The starting design is an 85-residue minibinder that lays two helices against its target, ribosome-binding factor A from the Bacteroidota/Chlorobiota group. Every structure and every effect on binding described here comes from computation, not measurement.

Target sequence: MSIRTERVAALLKSDIGGILQMEYQHDAMLTVTTVRVSPDLMQAHVYLSIFSNQDNNTEIFEFIREKTPEIRKKLASRIRHQVRRIPEIHFHLDDTAEYVEKIDALFRKIHDENKDAGDRDQGSEDSGSEDKGSS

Starting design: DEEEEEEARRIKENALKFFLGLVRRVRKEFKNKSAKRRREIVEELFDEMVELVREALGEYLSEEQFEEFEREARRALEEVLREAQ

Predicted structure:
């Protein structure tokens, strides 16, 4: 991979991330995790991590895909003097963000505690319909 | 300059709105918990939630602006611990 493709990828990652945070943020956090630029600098593959407060990641992603032309236009106005041509933009979901998984795991743990009604230490029959959750 | 400050201010405001949504979600999930258990959960979540925001926004905010966000986020979570209602 050339130094120029790496420089363009870094520029796109930063500017697309900023556009998303300023203008396309909803009740979700959108993060550009990786940008891969083709050797001819004509194509850019942009990977998004999404953490939504409402568990609607697919709907948010489809909205961003539909807005790709608008996002590319805003990107062009930000970087046109730094590149010869604005590449075509292709968004992809990225599900590898560890902090997202850690937060989701904590919510799952808390949800399981609600079902277990006070953990295994309560062996009395008032613990009700206990589901012994296995991790 | 003023345009850069306005952009960063708006990004910080959007991050805080997202964080307040997380606070509402925490409040819903934990309303059956004791005050002690809520404090334990909030303390564990705070670091992870702040790191999520740092990963997403670290390039767009100065360290001072991010510290302001962090203080505001902590204040919001402390309100959950008080549980005035």
């Amino acid at each position: 991979m050339s130094i120029r493709t790496e420089r363009v990828a870094a520029l796109l990652k930063s500017d697309i991330g900023g556009i998303l945070q300023m203008e396309y943020q909803h009740d979700a956090m959108l993060t550009v995790t990786t940008v891969r630029v083709s050797p001819d600098l004509m194509q850019a593959h942009v990977y998004l991590s999404i953490f939504s407060n409402q568990d609607n990641n697919t709907e948010i992603f489809e909205f961003i895909r539909e807005k790709t032309p608008e996002i590319r236009k805003k990107l062009a106005s930000r970087i046109r003097h730094q590149v010869r041509r604005i590449p075509e933009i292709h968004f992809h979901l990225d599900d590898t963000a560890e902090y997202v998984e850690k937060i989701d795991a904590l919510f799952r743990k808390i949800h399981d505690e609600n079902k277990d009604a006070g953990d295994r230490d309560q062996g009395s029959e008032d613990s009700g319909s206990e589901d012994k959750g296995s991790s | 300059d003023e345009e850069e400050e306005e952009e960063a201010r708006r990004i910080k405001e959007n991050a805080l709105k997202f964080f307040l949504g997380l606070v509402r979600r925490v409040r819903k999930e934990f309303k059956n918990k004791s005050a002690k258990r809520r404090r334990e959960i909030v303390e564990e979540l705070f670091d992870e939630m702040v790191e999520l925001v740092r990963e997403a926004l670290g390039e767009y905010l100065s360290e001072e602006q991010f510290e302001e966000f962090e203080r505001e986020a902590r204040r919001a979570l402390e309100e959950v611990l008080r549980e005035a209602q």

The binder's first helix runs from target Met22, across Met29 and Phe51 on the strands, to Phe107. Its second lies along the target helix bearing Ile103, Leu106 and Ile110, then reaches Ser14 and Gly18. Each variant mutates the best binder so far, called the parent, and is compared with it.

## Variant 1

Problem: How does R37H+Y60T, in the second helix, affect the design?

Solution: It ranks far worse. Binder Tyr60 lay against target Ser14, Gly17 and Gly18 and hydrogen-bonded to the backbone there, whereas threonine hardly reaches. His37 also reduces a salt bridge with target Glu113 to a hydrogen bond. Either loss could matter.

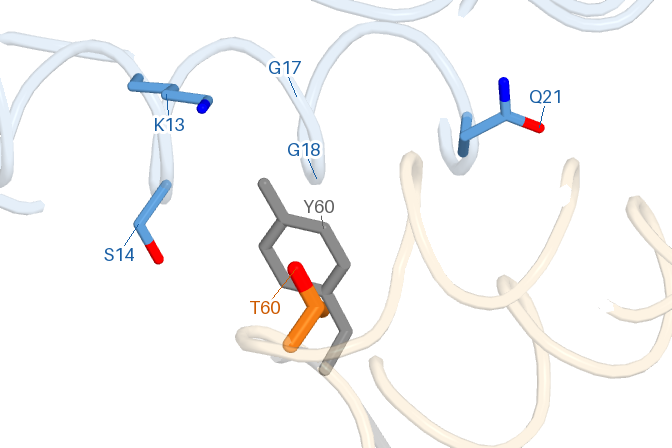
Y60T beside target Ser14, Gly17 and Gly18, with the old side chain gray, the new one orange and target residues blue. These views use one predicted model apiece and draw its polar contacts as dashes; the text counts only contacts that most of the models share.

## Variant 2

Problem: What comes of E7L+K33F, in the first helix and the connecting loop?

Solution: This pair ranks better and becomes the parent. Binder Leu7 gives up a salt bridge to target Arg78 but covers Gly18 as well as Met22. Phe33 replaces lysine's polar bonds with packing against target Ile110, Glu113 and Asn114. Burying nonpolar surface probably outweighs the lost bonds, though the pose also shifts.

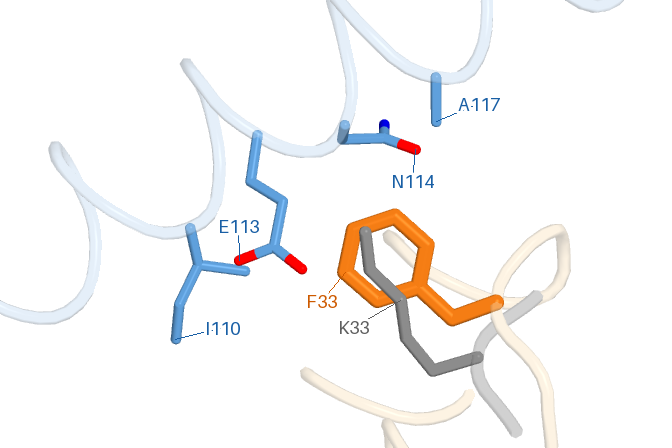
K33F with target Ile110, Glu113 and Asn114.

## Variant 3

Problem: How does the second helix respond to I41Y+L57Y?

Solution: The variant ranks far worse. Binder Tyr41 spreads beyond target Ile110 and hydrogen-bonds to Glu113, while Tyr57 bonds to target Gln21 but leaves Thr31. Binder Tyr60 loses its bond to target Gly18. The larger rings may disturb the helix's seating despite their added contacts.

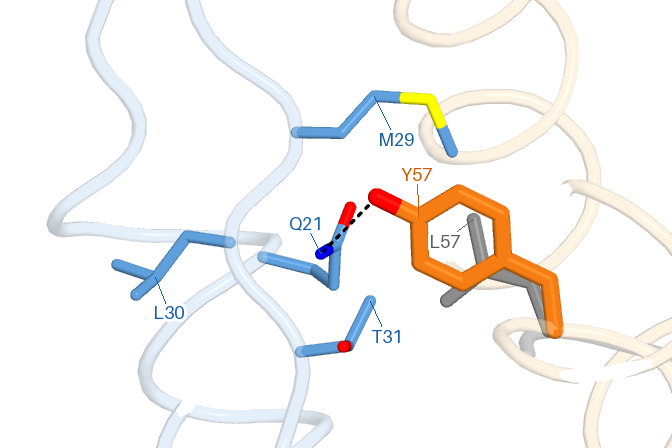
L57Y near target Gln21, Met29 and Thr31.

## Variant 4

Problem: Where does E48I+L52H, midway along the second helix, leave the design?

Solution: It ranks better, and both mutations are kept. Binder Ile48 adds target Tyr99 to glutamate's contacts with Lys102 and Ile103. His52 adds target Thr31 to leucine's contacts with Met29 and Tyr99. Binder Phe18, Leu22 and Leu45 also close around target Ile103, suggesting a snugger hydrophobic core.

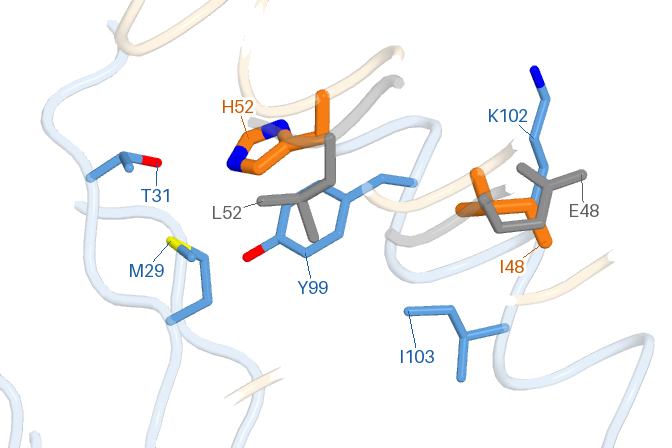
L52H and E48I among target Met29, Thr31, Tyr99, Lys102 and Ile103.

## Variant 5

Problem: What does A8G+E29Y do in the first helix?

Solution: The ranking is essentially unchanged, so the parent stays. Binder position 8 has no lasting target contact either way. Tyr29 exchanges a backbone hydrogen bond with target Asn114 for packing on Ile110 and Asn114. Losses at binder Phe18 and Leu22 may offset that gain.

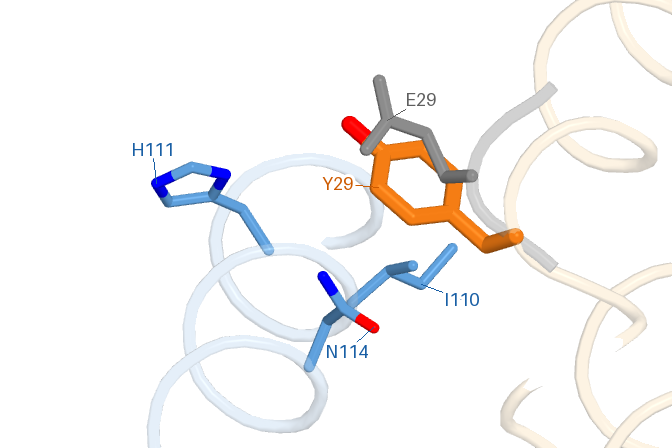
E29Y beside target Ile110, His111 and Asn114.

## Variant 6

Problem: And with a different partner, as G21S+E29Y?

Solution: It ranks about level with the parent, which is retained. Binder Tyr29 packs as before, and Ser21 hydrogen-bonds to target Asn53, which glycine only grazed. Binder Phe18 and Leu22 lose their own contacts with that asparagine, so the changes may cancel.

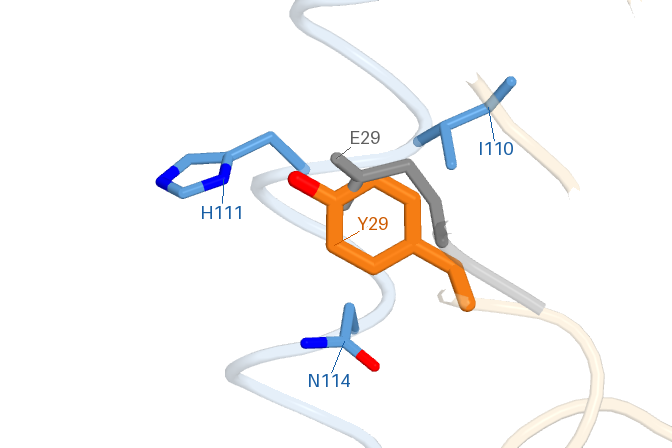
E29Y with target Ile110, His111 and Asn114.

## Variant 7

Problem: How does F33M+E44D+A56I fare across the loop and second helix?

Solution: Together they rank far worse. Binder Asp44 still meets target Leu106, and Ile56 still meets Thr31. Met33, however, keeps only target Ile110, losing Glu113 and Asn114. A flexible chain may cover this patch less well than a flat ring, though the other mutations could contribute.

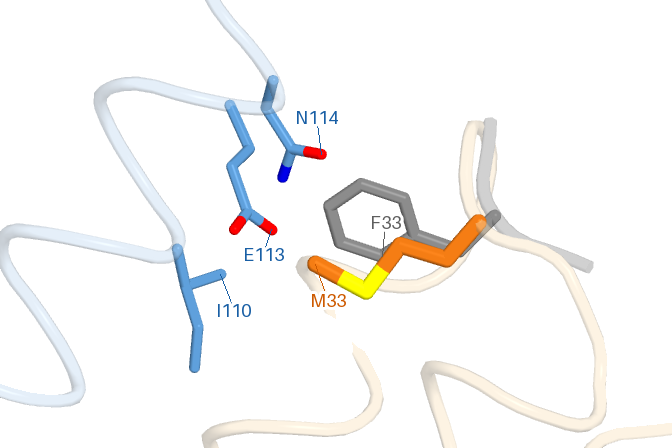
F33M against target Ile110, Glu113 and Asn114.

## Variant 8

Problem: What follows from L7F+F33M?

Solution: This variant ranks far worse too. Binder Phe7 touches target Gly18 and Met22 just as leucine did, while Met33 again reaches only Ile110, and binder Asn32 loses its bond to target Asn114. The repetition casts suspicion on F33M without isolating it.

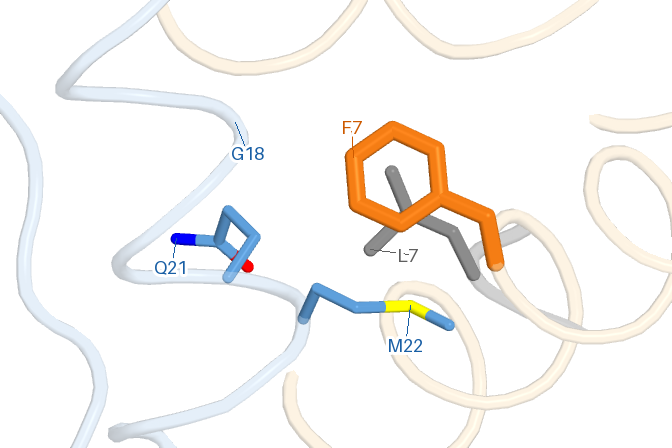
L7F near target Gly18, Gln21 and Met22, with the old binder laid onto the new pose.

## Variant 9

Problem: What is the effect of D1S+V26A+E29Y, at the amino terminus and in the first helix?

Solution: The trio ranks better and is carried forward. Binder position 1 stays clear of the target. Ala26 packs against target Phe107, which valine only brushed, and Tyr29 now reaches His111 besides Ile110 and Asn114. Since E29Y brought no gain in its earlier pairings, the smaller alanine may let the helix settle closer, but no variant tests that alone.

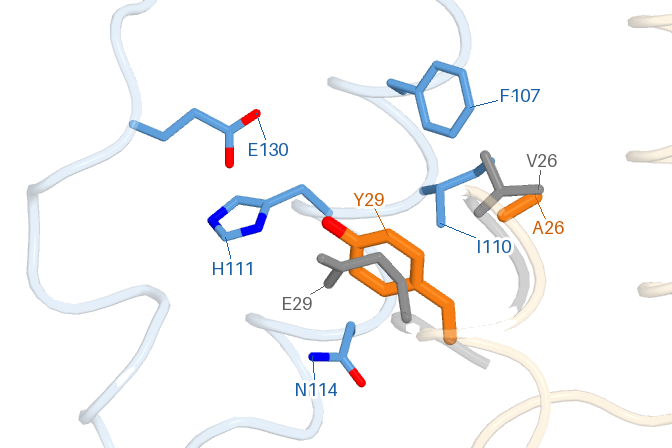
E29Y and V26A with target Phe107, Ile110, His111 and Asn114.

## Variant 10

Problem: How does A15L+K28E+I48V, spread over both helices, compare?

Solution: It ranks worse. Binder Leu15 gains packing on target Met29, position 28 remains out of contact, and Val48 keeps isoleucine's partners. Binder Phe18 loses target Tyr99, hinting at a looser core, but the contacts offer no clear explanation.

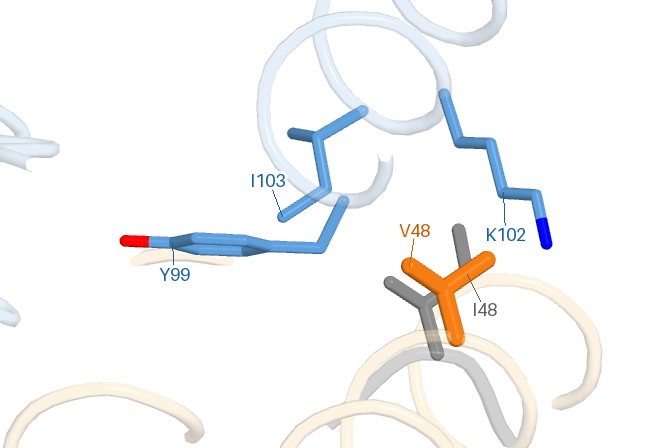
I48V beside target Tyr99, Lys102 and Ile103.

## Variant 11

Problem: What happens with N14D+R25E+L45V?

Solution: The design ranks far worse, and no reliable binding pose is predicted. In the parent, binder Asn14 hydrogen-bonds to target Gln21, including its backbone, Arg25 rests on Phe107, and Leu45 covers Leu106 and Phe107. Aspartate lacks asparagine's donor group, glutamate suits an aromatic face poorly, and valine is shorter, so each is a plausible cause.

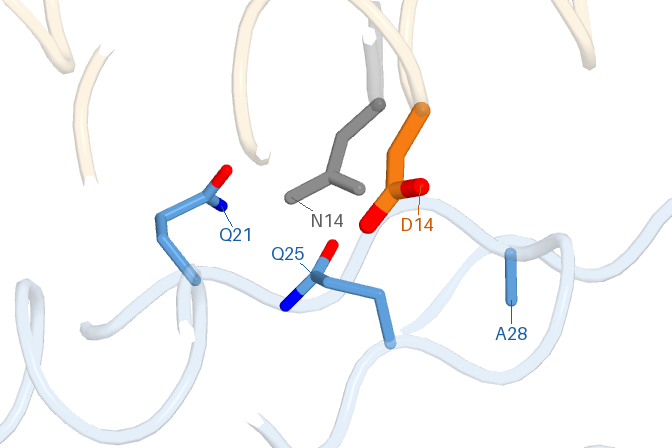
N14D near target Gln21, Gln25 and Ala28, with the variant laid onto the parent's pose.

## Variant 12

Problem: What does the first helix make of E3D+L7Q+F18E?

Solution: This one ranks far worse, with no trustworthy pose. The parent's Phe18 nests among target Met29, Phe51, Tyr99 and Ile103, where burying a charge would probably be costly. The variant also makes Leu7 polar beside target Met22 and shortens Glu3, the salt-bridge partner of target Arg78.

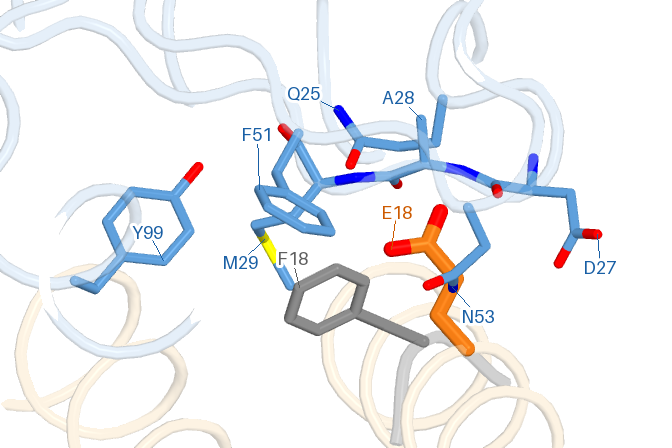
F18E near target Met29, Phe51 and Tyr99, with the variant laid onto the parent's pose.

## Variant 13

Problem: How does L22Q+A26S, on neighboring turns of the first helix, turn out?

Solution: The pair ranks far worse. Binder Gln22 abandons leucine's packing on target Phe51 and Ile103 for a hydrogen bond to Asn53, while Ser26 still touches Phe107. A polar bond seems poor compensation for that hydrophobic contact.

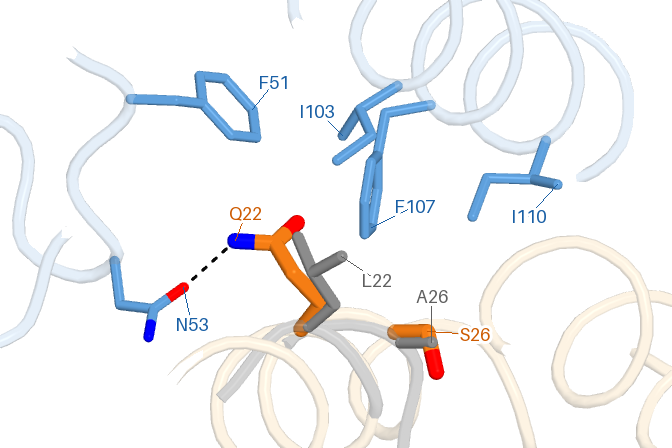
L22Q and A26S among target Phe51, Asn53, Ile103 and Phe107.

## Variant 14

Problem: What do the positive charges of E6R+L7K+I41K do?

Solution: The result ranks far worse. Binder Arg6 loses contact with target Met22, and Lys7 leaves Gly18 and sits near the positive Arg78. Lys41 forms a salt bridge with target Glu113 but also approaches Lys109. Repulsion and lost packing probably outweigh the new bridge.

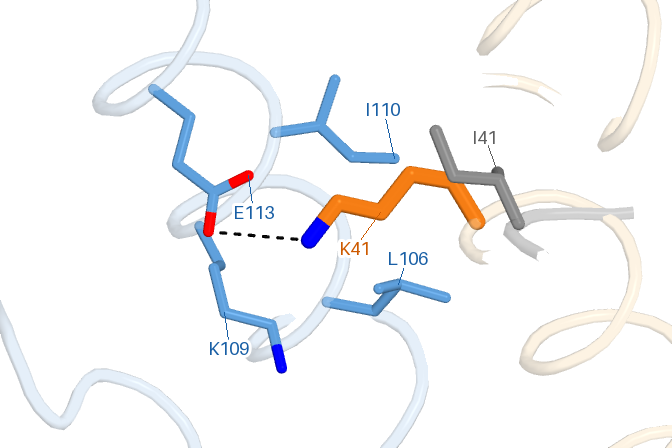
I41K with target Leu106, Lys109, Ile110 and Glu113.

## Variant 15

Problem: Where does E44V+L45F+I48V, all in the second helix, place?

Solution: It ranks worse than the parent. All three binder positions keep their partners along the target helix from Tyr99 to Phe107, though binder Ala26 loses Phe107. The contacts explain little, but the return of I48V suggests valine may fill its site less well.

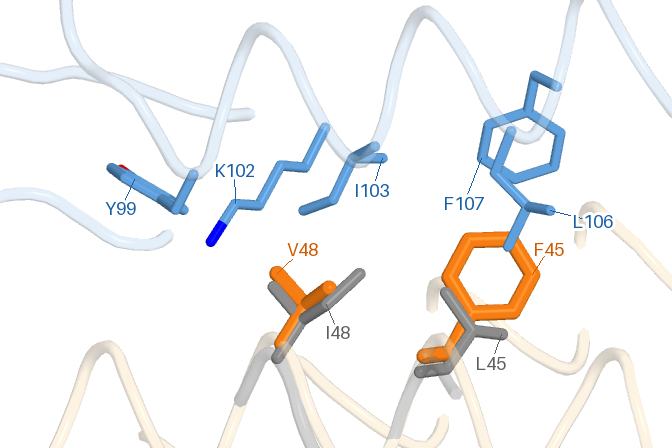
I48V and L45F along target Tyr99, Lys102, Ile103, Leu106 and Phe107.

## Variant 16

Problem: How does the first helix take E6D+L22E?

Solution: The variant ranks far worse. Binder Glu22 behaves like the earlier glutamine, bonding to target Asn53 and forfeiting Phe51 and Ile103, while the shorter Asp6 scarcely reaches target Met22. Lost packing again looks the likely cost.

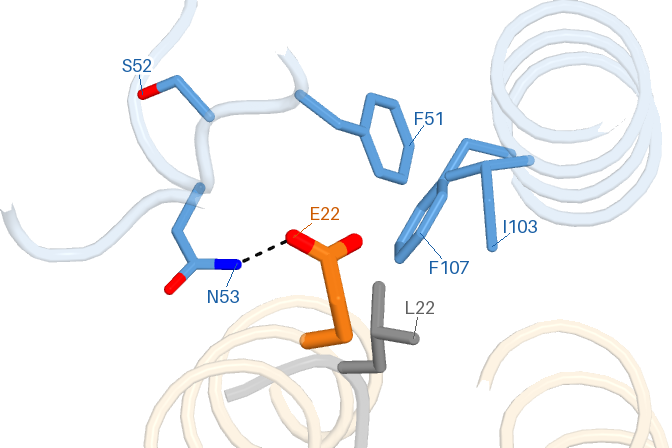
L22E near target Phe51, Asn53 and Ile103.

## Variant 17

Problem: What about L22R+F33M?

Solution: This combination ranks far worse. Binder Arg22 keeps target Ile103 but loses Phe51, Met33 only skims target Ile110, and the pose shifts. Both changes thin the nonpolar packing, and their effects cannot be separated.

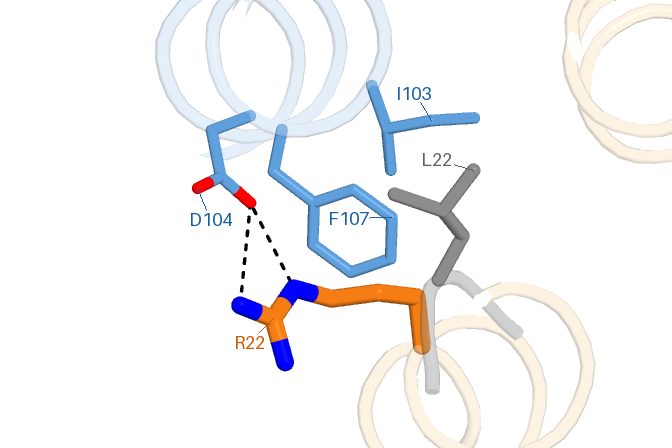
L22R beside target Ile103, Asp104 and Phe107, with the old binder laid onto the new pose.

## Variant 18

Problem: What results from F18L+R25L+H52Y?

Solution: The design ranks worse. Binder Leu18 holds target Met29 and Phe51 but falls short of Tyr99 and Ile103, while Leu25 still meets Phe107. Tyr52 packs like histidine but lacks its hydrogen bond to target Thr31. The shorter reach and the missing bond may both count.

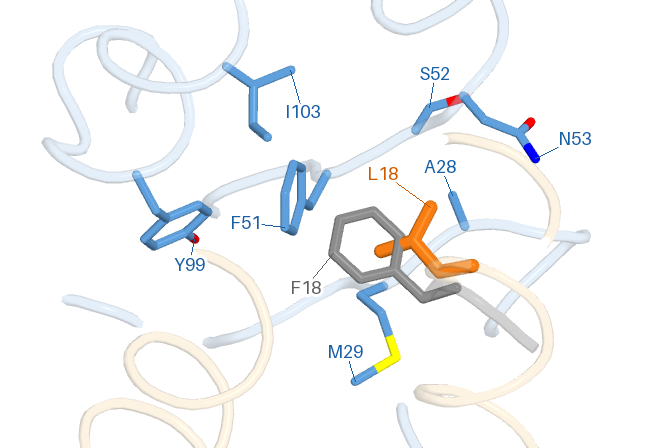
F18L among target Met29, Phe51, Tyr99 and Ile103.

## Variant 19

Problem: How does R10M+R25E+I48R fare across the two helices?

Solution: It ranks far worse, and no dependable pose emerges. Binder Met10 cannot make arginine's hydrogen bond to the backbone of target Met22. Judging from the parent, Arg48 would bring a charge against target Ile103 and near Lys102. R25E, facing target Phe107, also appeared in variant 11 and is a shared suspect.

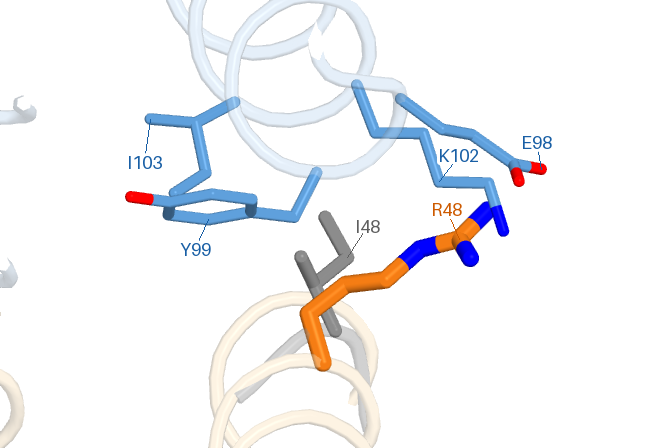
I48R near target Tyr99, Lys102 and Ile103, with the variant laid onto the parent's pose.

## What the target wants

The best design is variant 9, which carries D1S+E7L+V26A+E29Y+K33F+E48I+L52H. It ranks far better than the start, and its interface is predicted with confidence.

Final design: SEEEEELARRIKENALKFFLGLVRRARKYFKNFSAKRRREIVEELFDIMVEHVREALGEYLSEEQFEEFEREARRALEEVLREAQ

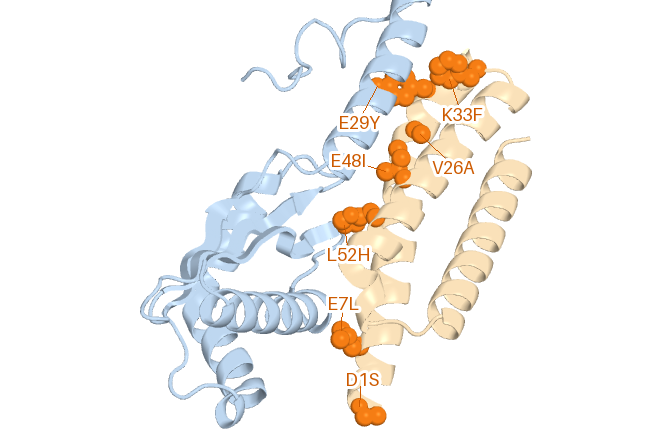
The final complex, with the target pale blue, the binder pale orange and side chains that differ from the start as orange spheres.

Because the mutations came in groups, each position's preference is an inference. The predictions favor a hydrophobic center, with binder Phe18, Leu22 and Ile48 covering target Met29, Phe51, Tyr99 and Ile103. Beside them, binder His52 both packs and hydrogen-bonds to target Thr31.

Along the target helix from Leu106 to Asn114, they favor aliphatic side chains at binder positions 41 and 45, a small alanine at 26, aromatic rings at 29 and 33, and arginine at 25. At the other end, binder Leu7 and Tyr60 cover the patch around target Gly18, while binder Arg10 and Asn14 hydrogen-bond to the backbone of target Met22 and Gln21.

The predictions disfavor polar or charged side chains at binder positions 7, 18 and 22, glutamate at 25, methionine at 33, smaller residues at 18, 48 and 60, and added positive charge near target Arg78, Lys102 or Lys109. Above all, they argue against trading well-fitted nonpolar packing for a new hydrogen bond or salt bridge.